# Redesigning a minibinder against an HTH arsR-type domain-containing protein

Our target is an HTH arsR-type domain-containing protein: MDELTEVAVAVADPVRREILVMLRHAPLTAGEIAARFTISRPAVSRHLRVLRESGLVRDEQVGRHRRYSLVRSRLGELAAWLTQFDERRPDWATRLAALDTEVHRTRRDRGRAEPADTAHHSREDTA

We start from this minibinder: SEERFFDALADFLRLYAEQGLDRLFRRYLDFAKEAGNPYERLLIARSAYRSLTRLPGVDLPRVRAAYERVEREFERAVSGEDQ

In silico complex, binder last:
Amino acid sequence: MDELTEVAVAVADPVRREILVMLRHAPLTAGEIAARFTISRPAVSRHLRVLRESGLVRDEQVGRHRRYSLVRSRLGELAAWLTQFDERRPDWATRLAALDTEVHRTRRDRGRAEPADTAHHSREDTA
Amino acid sequence: SEERFFDALADFLRLYAEQGLDRLFRRYLDFAKEAGNPYERLLIARSAYRSLTRLPGVDLPRVRAAYERVEREFERAVSGEDQ
């Protein structure tokens, strides 16, 4: 499953979207998150596990408390995908692919040292 | 702030110039200036990072460290830490 799909599945749930919004300002503990909902603490914990496994949140032990924080860069794949539907924004995918091609050409030029001739001779000598 | 994020991004992109790729440095920097929001700038940074790590002879730990600073400054720019 690619990163875009993982993010899309994780944000499809309304409770998970609200958790992400709560985390936009500061890290929170599971208790602080659960306090905003009427569902059970175990249900909140399951949502947090889904968000963590998708890479949208990370958890960290800070003293005696586990804090969850938003991974904003993980949202970047979804944000980039949405940008293609706004004709007024630059086509970043195409522009950046062109630059990557230039880097790739440079990589090939630096790697123009002679290929391993021993592999060539081995193939010629076999059956 | 967005200014600090842009500065970290520009410093990271300068690694292309250190590799003798001045034209690529300038083109990535121009894209970063054209970007309309921090998420577009991060997209540019991630693309530049992926391409740079594939160049033979790059100092991967240094490249990784510079990119991690970019992500930290992105986080600060969009999180409102400056009150």

Every structure and outcome here is a computed prediction rather than a measurement.

## F31Q and E40A

From what the model says, F31Q with E40A likely weakens binding greatly relative to the starting design, our baseline. The binder's Phe31 normally nestles among the target's Trp92, Arg95, Leu96 and Leu99, while binder Glu40 forms a salt bridge to target Arg89 and a hydrogen bond to Trp92. With both replaced, the binder cannot be placed reliably, and we cannot divide the blame.

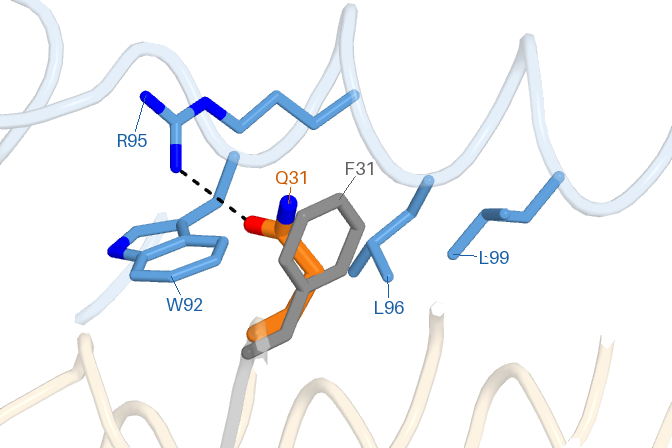
F31Q, with the old side chain gray, the new one orange, and target Trp92, Arg95, Leu96 and Leu99 blue. Dashes in these pictures mark polar contacts in a single prediction; only those that persist from model to model count as bonds in the text.

## Y28L and E71S

With Y28L and E71S, the binder is predicted to bind much less tightly. Its Tyr28, on helix 2, lies against target Leu96 and Leu99, and its Glu71, on helix 4, meets target Ser73. The variant gives no dependable complex. Losing an aromatic ring over those leucines may matter, but neither change is tested alone.

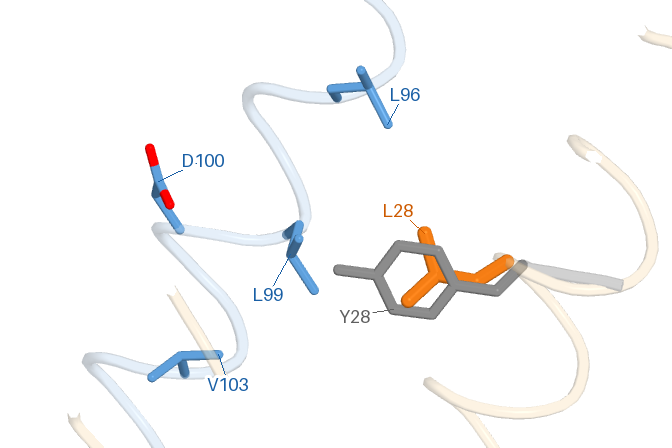
Y28L beside target Leu96, Leu99, Asp100 and Val103.

## S47F

Now take S47F: predicted binding holds about steady. Ser47, on the binder's helix 3, touches target Leu96, and so does phenylalanine. The ring apparently fits but finds no new partner, so we keep serine.

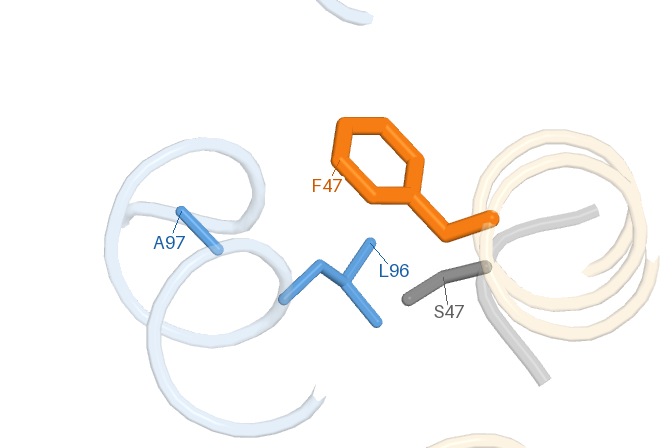
S47F near target Leu96 and Ala97.

## R27L

For R27L, the computed verdict is a roughly equivalent binder. Leucine preserves this helix 2 position's contact with target Leu99 but gives up the salt bridge to Glu102, and binder Leu24 slips off target Leu99. That bridge seems dispensable, though the baseline stays as it is.

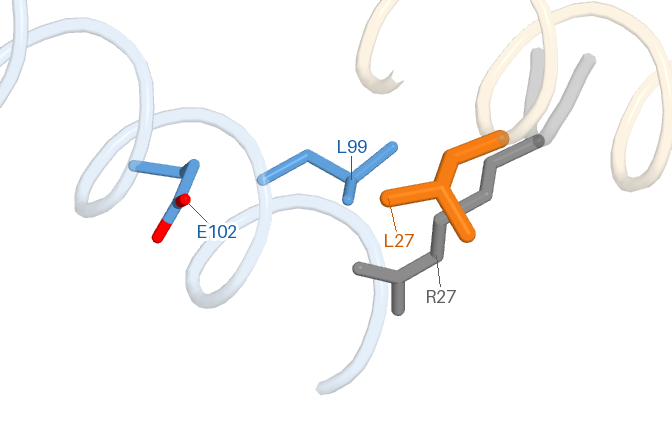
R27L with target Leu99 and Glu102.

## E40R

The prediction places E40R far below the baseline. The binder's Glu40 pairs with target Arg89 and hydrogen-bonds to Trp92; with arginine, no trustworthy binding arrangement emerges. Charge repulsion is plausible, but the earlier design with alanine here also fares badly, so losing the acid may be enough.

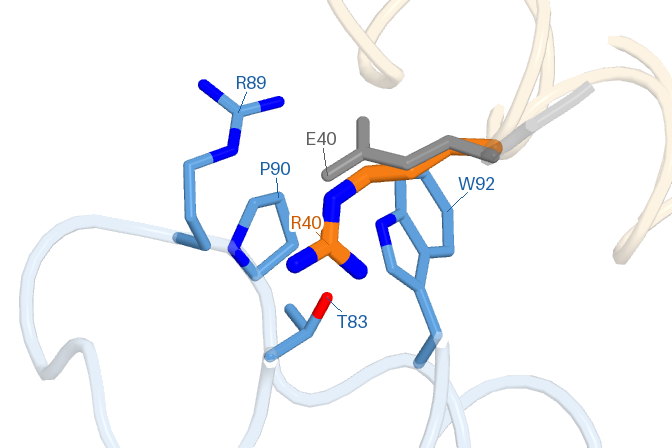
E40R, laid onto the earlier design's pose, with target Thr83, Arg89, Pro90 and Trp92.

## L43V and S51W

According to the model, L43V with S51W likely diminishes binding. On the binder's helix 3, Val43 still reaches target Ala80 but loses Trp92 and Leu96. Binder Trp51 retains serine's hydrogen bond to target Asp100 and contact with Val103, and also presses against Asp100 and Arg107. Meanwhile, the binder's Leu24 loses target Leu99, and its Tyr28 and Ile44 lose target Leu96, suggesting a loosened hydrophobic core.

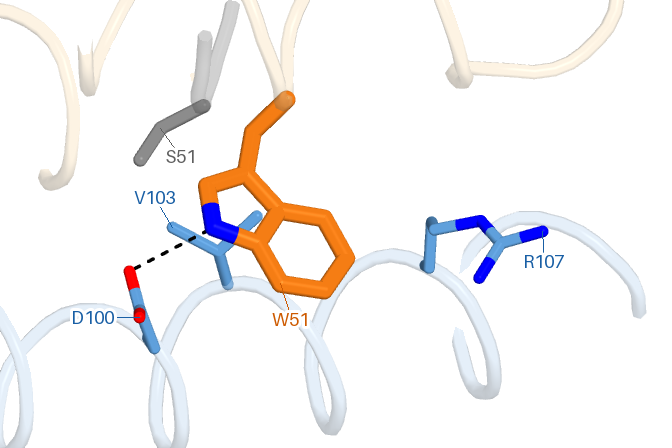
S51W among target Asp100, Val103 and Arg107.

## L43V

With L43V alone, the binder is expected to bind about as tightly as the baseline. The shorter side chain trades target Trp92 and Leu96 for Gly76 while staying on Ala80. That points to Trp51 as the previous design's problem, at least alongside valine. We keep Leu43.

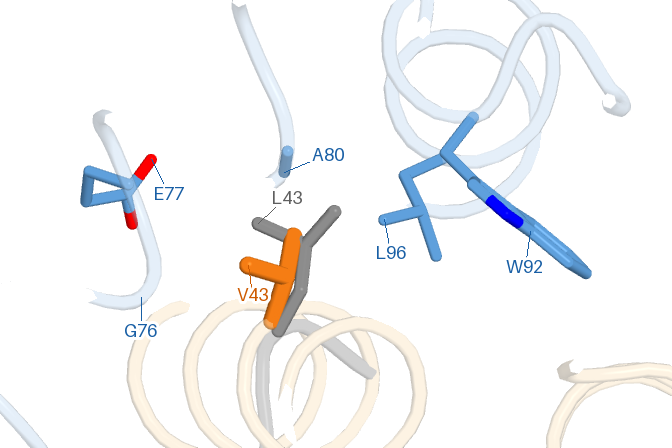
L43V with target Gly76, Glu77, Ala80, Trp92 and Leu96.

## F31E

Consider F31E: modelled binding worsens. Glutamate still touches target Trp92 and forms a salt bridge with Arg95, but abandons Leu96 and Leu99. The binder shifts, and its Leu24, Arg27 and Tyr28 lose contacts too. A charge pair seems a poor substitute for a ring covering this hydrophobic patch.

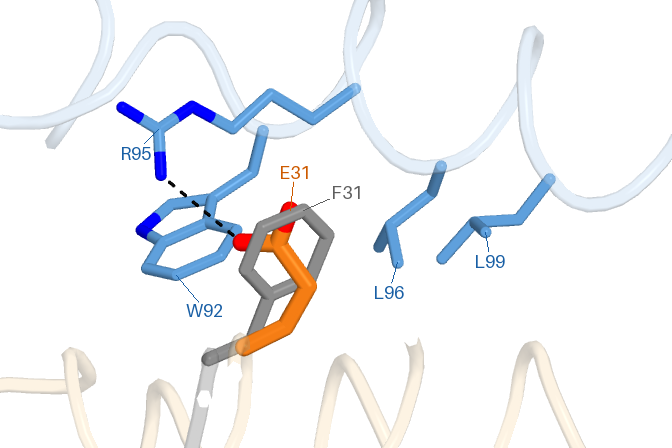
F31E beside target Trp92, Arg95, Leu96 and Leu99.

## L55R

On L55R, the model's verdict is a comparable binder. Leu55, in a binder loop, rests against target Val103 and Arg107. Arginine leaves Arg107, stays on Val103 and hydrogen-bonds to its backbone. The exchange may simply cancel out, and we retain leucine.

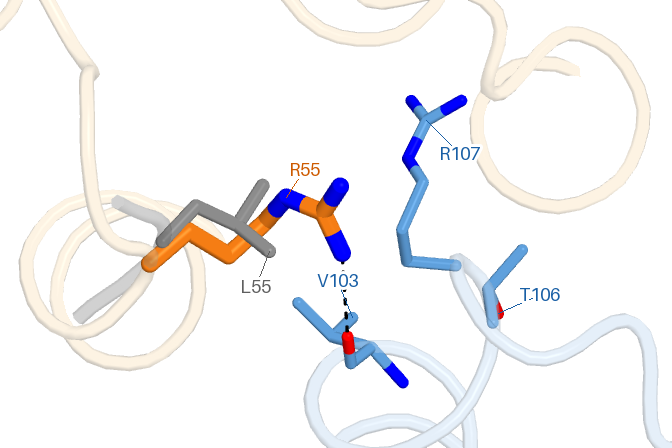
L55R, with the old binder laid onto the new pose, near target Val103, Thr106 and Arg107.

## Y39W

The computation puts Y39W above the baseline. Tyr39, on the binder's helix 3, only grazes target Arg72, whereas tryptophan spreads across Arg72, Leu75, Gly76 and Ala79. Glycine and alanine leave room on a helix surface, which the larger ring plausibly fills. We carry Y39W forward.

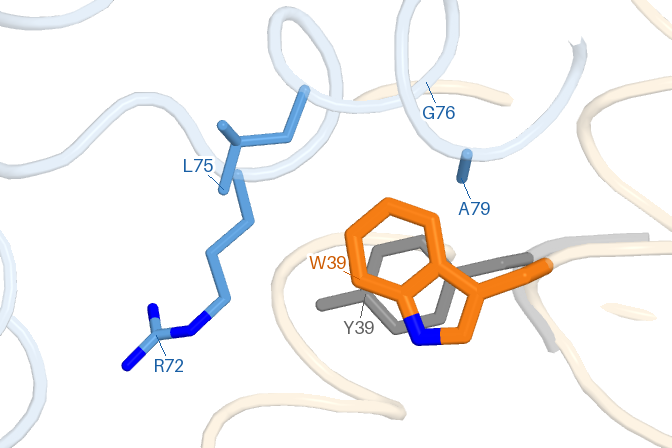
Y39W with target Arg72, Leu75, Gly76 and Ala79.

## S51L

The model suggests that S51L reduces binding. Binder Ser51 hydrogen-bonds to target Asp100; leucine touches Asp100 and Val103 but cannot make that bond. Remember that tryptophan keeps the bond and still seems harmful, so bulk may be the shared problem.

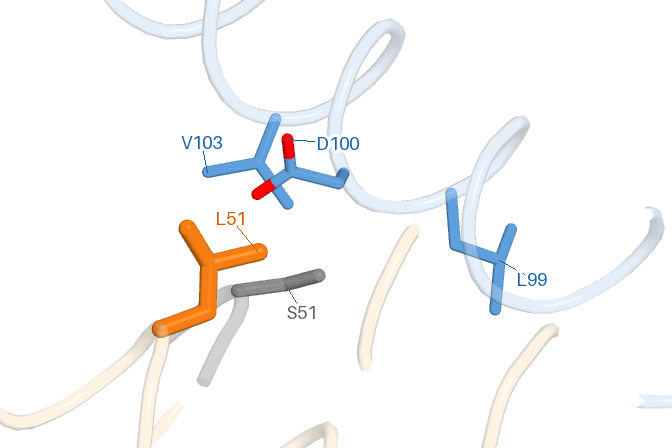
S51L near target Leu99, Asp100 and Val103.

## L21Q

With L21Q, the binder appears to hold on about as tightly in the prediction. This loop position goes from resting on target Thr106 to hardly brushing it, and binder Gln19 loses its backbone hydrogen bond to target Arg110. These contacts seem to contribute little. The baseline stands.

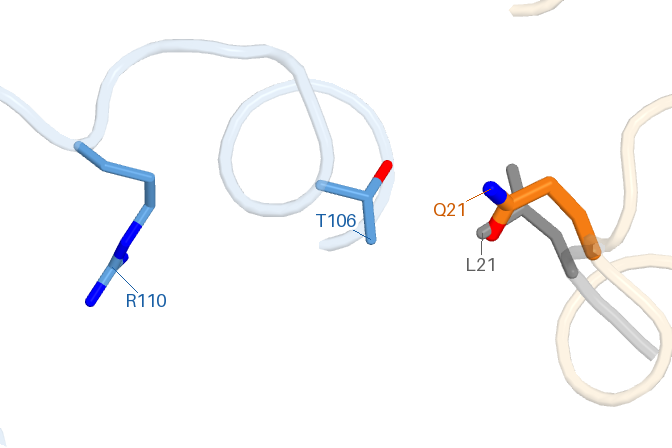
L21Q beside target Thr106 and Arg110.

## L43H

Turn to L43H: predicted binding improves. Histidine keeps leucine's contacts with target Ala80 and Leu96 and drops the one with Trp92, so the contacts do not explain the gain. His43 joins Trp39 in our baseline binder.

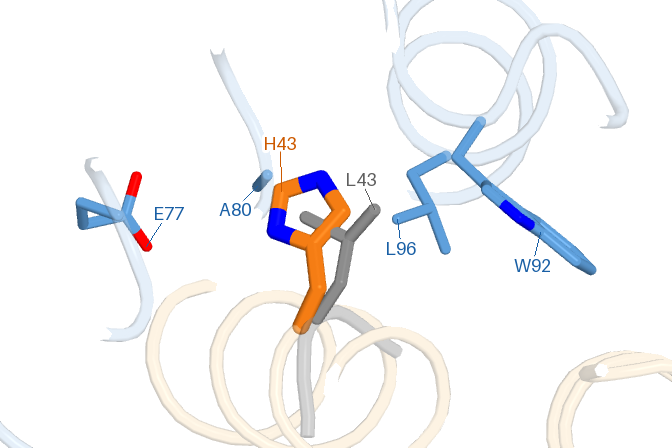
L43H with target Glu77, Ala80, Trp92 and Leu96.

## S51L alongside His43

For S51L on this baseline, the computed verdict is a severely impaired binder. Leucine lies against target Asp100, without serine's hydrogen bond or its contact with Val103. Binder Gln19 also loses a hydrogen bond to target Arg110, and binder Arg46 its salt bridge to target Glu77. Again, a small polar residue seems better suited here.

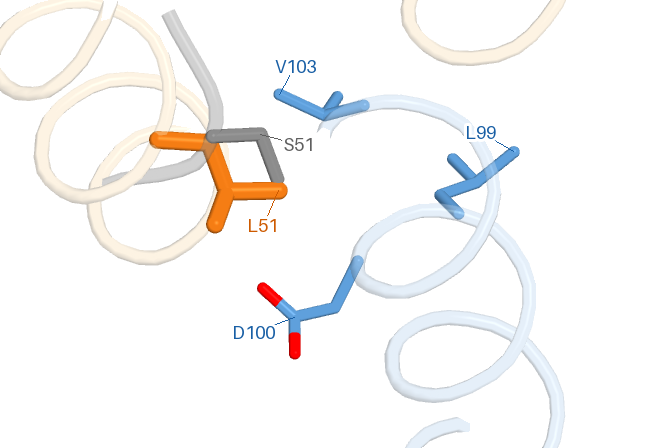
S51L beside target Leu99, Asp100 and Val103.

## W39M and H43V

The model ranks W39M with H43V far below the baseline. Binder Met39 retains only target Ala79 from the surface tryptophan covers, while binder Val43 touches target Gly76 and Ala80 and misses Leu96. Both changes remove residues that helped individually, so both probably contribute.

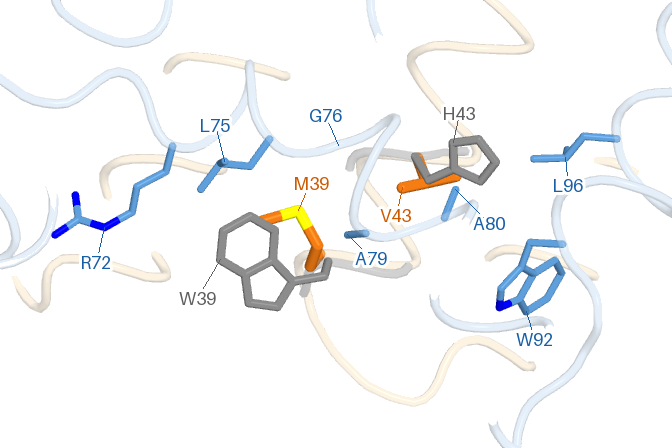
W39M and H43V with target Arg72, Leu75, Gly76, Ala79, Ala80, Trp92 and Leu96.

## Q19W and Y67F

From what the model says, Q19W with Y67F likely enhances binding. On the binder's helix 1, Trp19 gives up glutamine's hydrogen bonds to target Arg110 and merely skims it. Position 67, on helix 4, has no consistent target contact with either residue.

Elsewhere, binder His43 gains a hydrogen bond to target Glu77, binder Arg54 is no longer near the like-charged target Arg107, and binder Leu24 loses target Leu99. The benefit may be indirect, and we cannot credit either change alone. Both go forward.

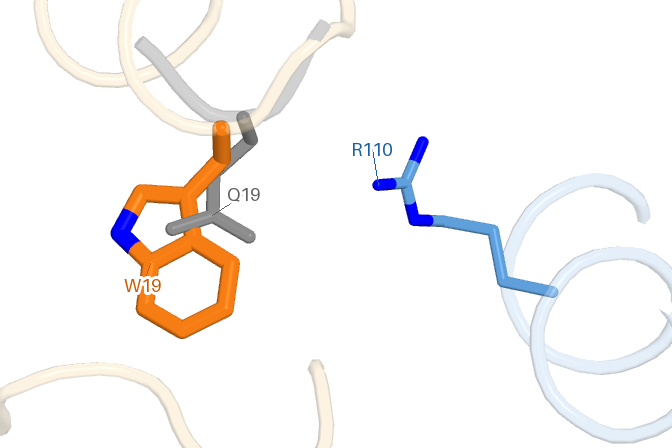
Q19W near target Arg110.

## W19Q and H43L

With W19Q and H43L, the binder is predicted to bind less tightly. Its Gln19 recovers the hydrogen bonds to target Arg110, and its Leu24 returns to target Leu99. Binder Leu43 regains target Trp92 but cannot hydrogen-bond to Glu77. This fits the earlier preference for histidine, though it leaves position 19's role unsettled.

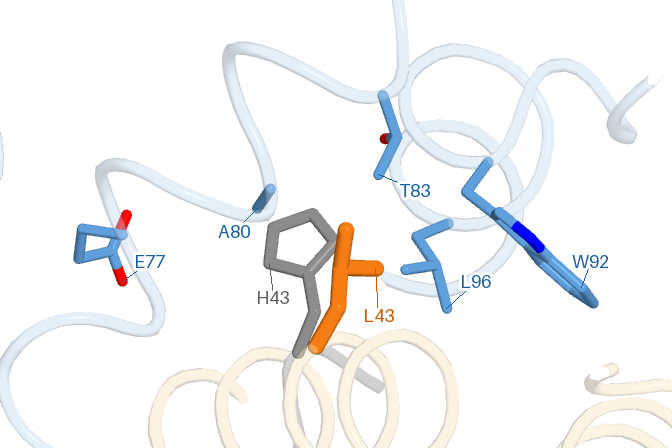
H43L with target Glu77, Ala80, Thr83, Trp92 and Leu96.

## Q19W, Y39W, L43H and Y67F together

Our best design carries these four changes, with a confidently modelled interface and predicted binding far better than at the start.

Here is its sequence: SEERFFDALADFLRLYAEWGLDRLFRRYLDFAKEAGNPWERLHIARSAYRSLTRLPGVDLPRVRAAFERVEREFERAVSGEDQ

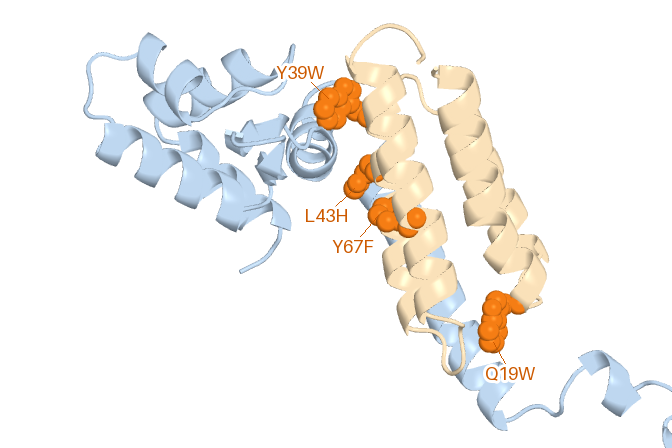
The final complex, target pale blue and binder pale orange, with Q19W, Y39W, L43H and Y67F as orange spheres.

So what does this target want? The predictions favor hydrophobic cover for its Trp92, Leu96 and Leu99, supplied by the binder's aromatic Phe31 and Tyr28 together with Ile44. They favor a broad ring at binder position 39, over target Leu75, Gly76 and Ala79, and histidine at binder position 43, near target Glu77.

Around that core, they favor an acid at binder position 40, facing target Arg89, and a small hydrogen-bonding residue at 51, facing target Asp100. The binder's Arg46, Arg50 and Arg54 pair with target acids, although no design tests them. Binder positions 21, 27, 47 and 55 tolerate the replacements tried. The predictions argue against trading the binder's Phe31 for a polar residue, reversing the charge at 40, or adding bulk at 51.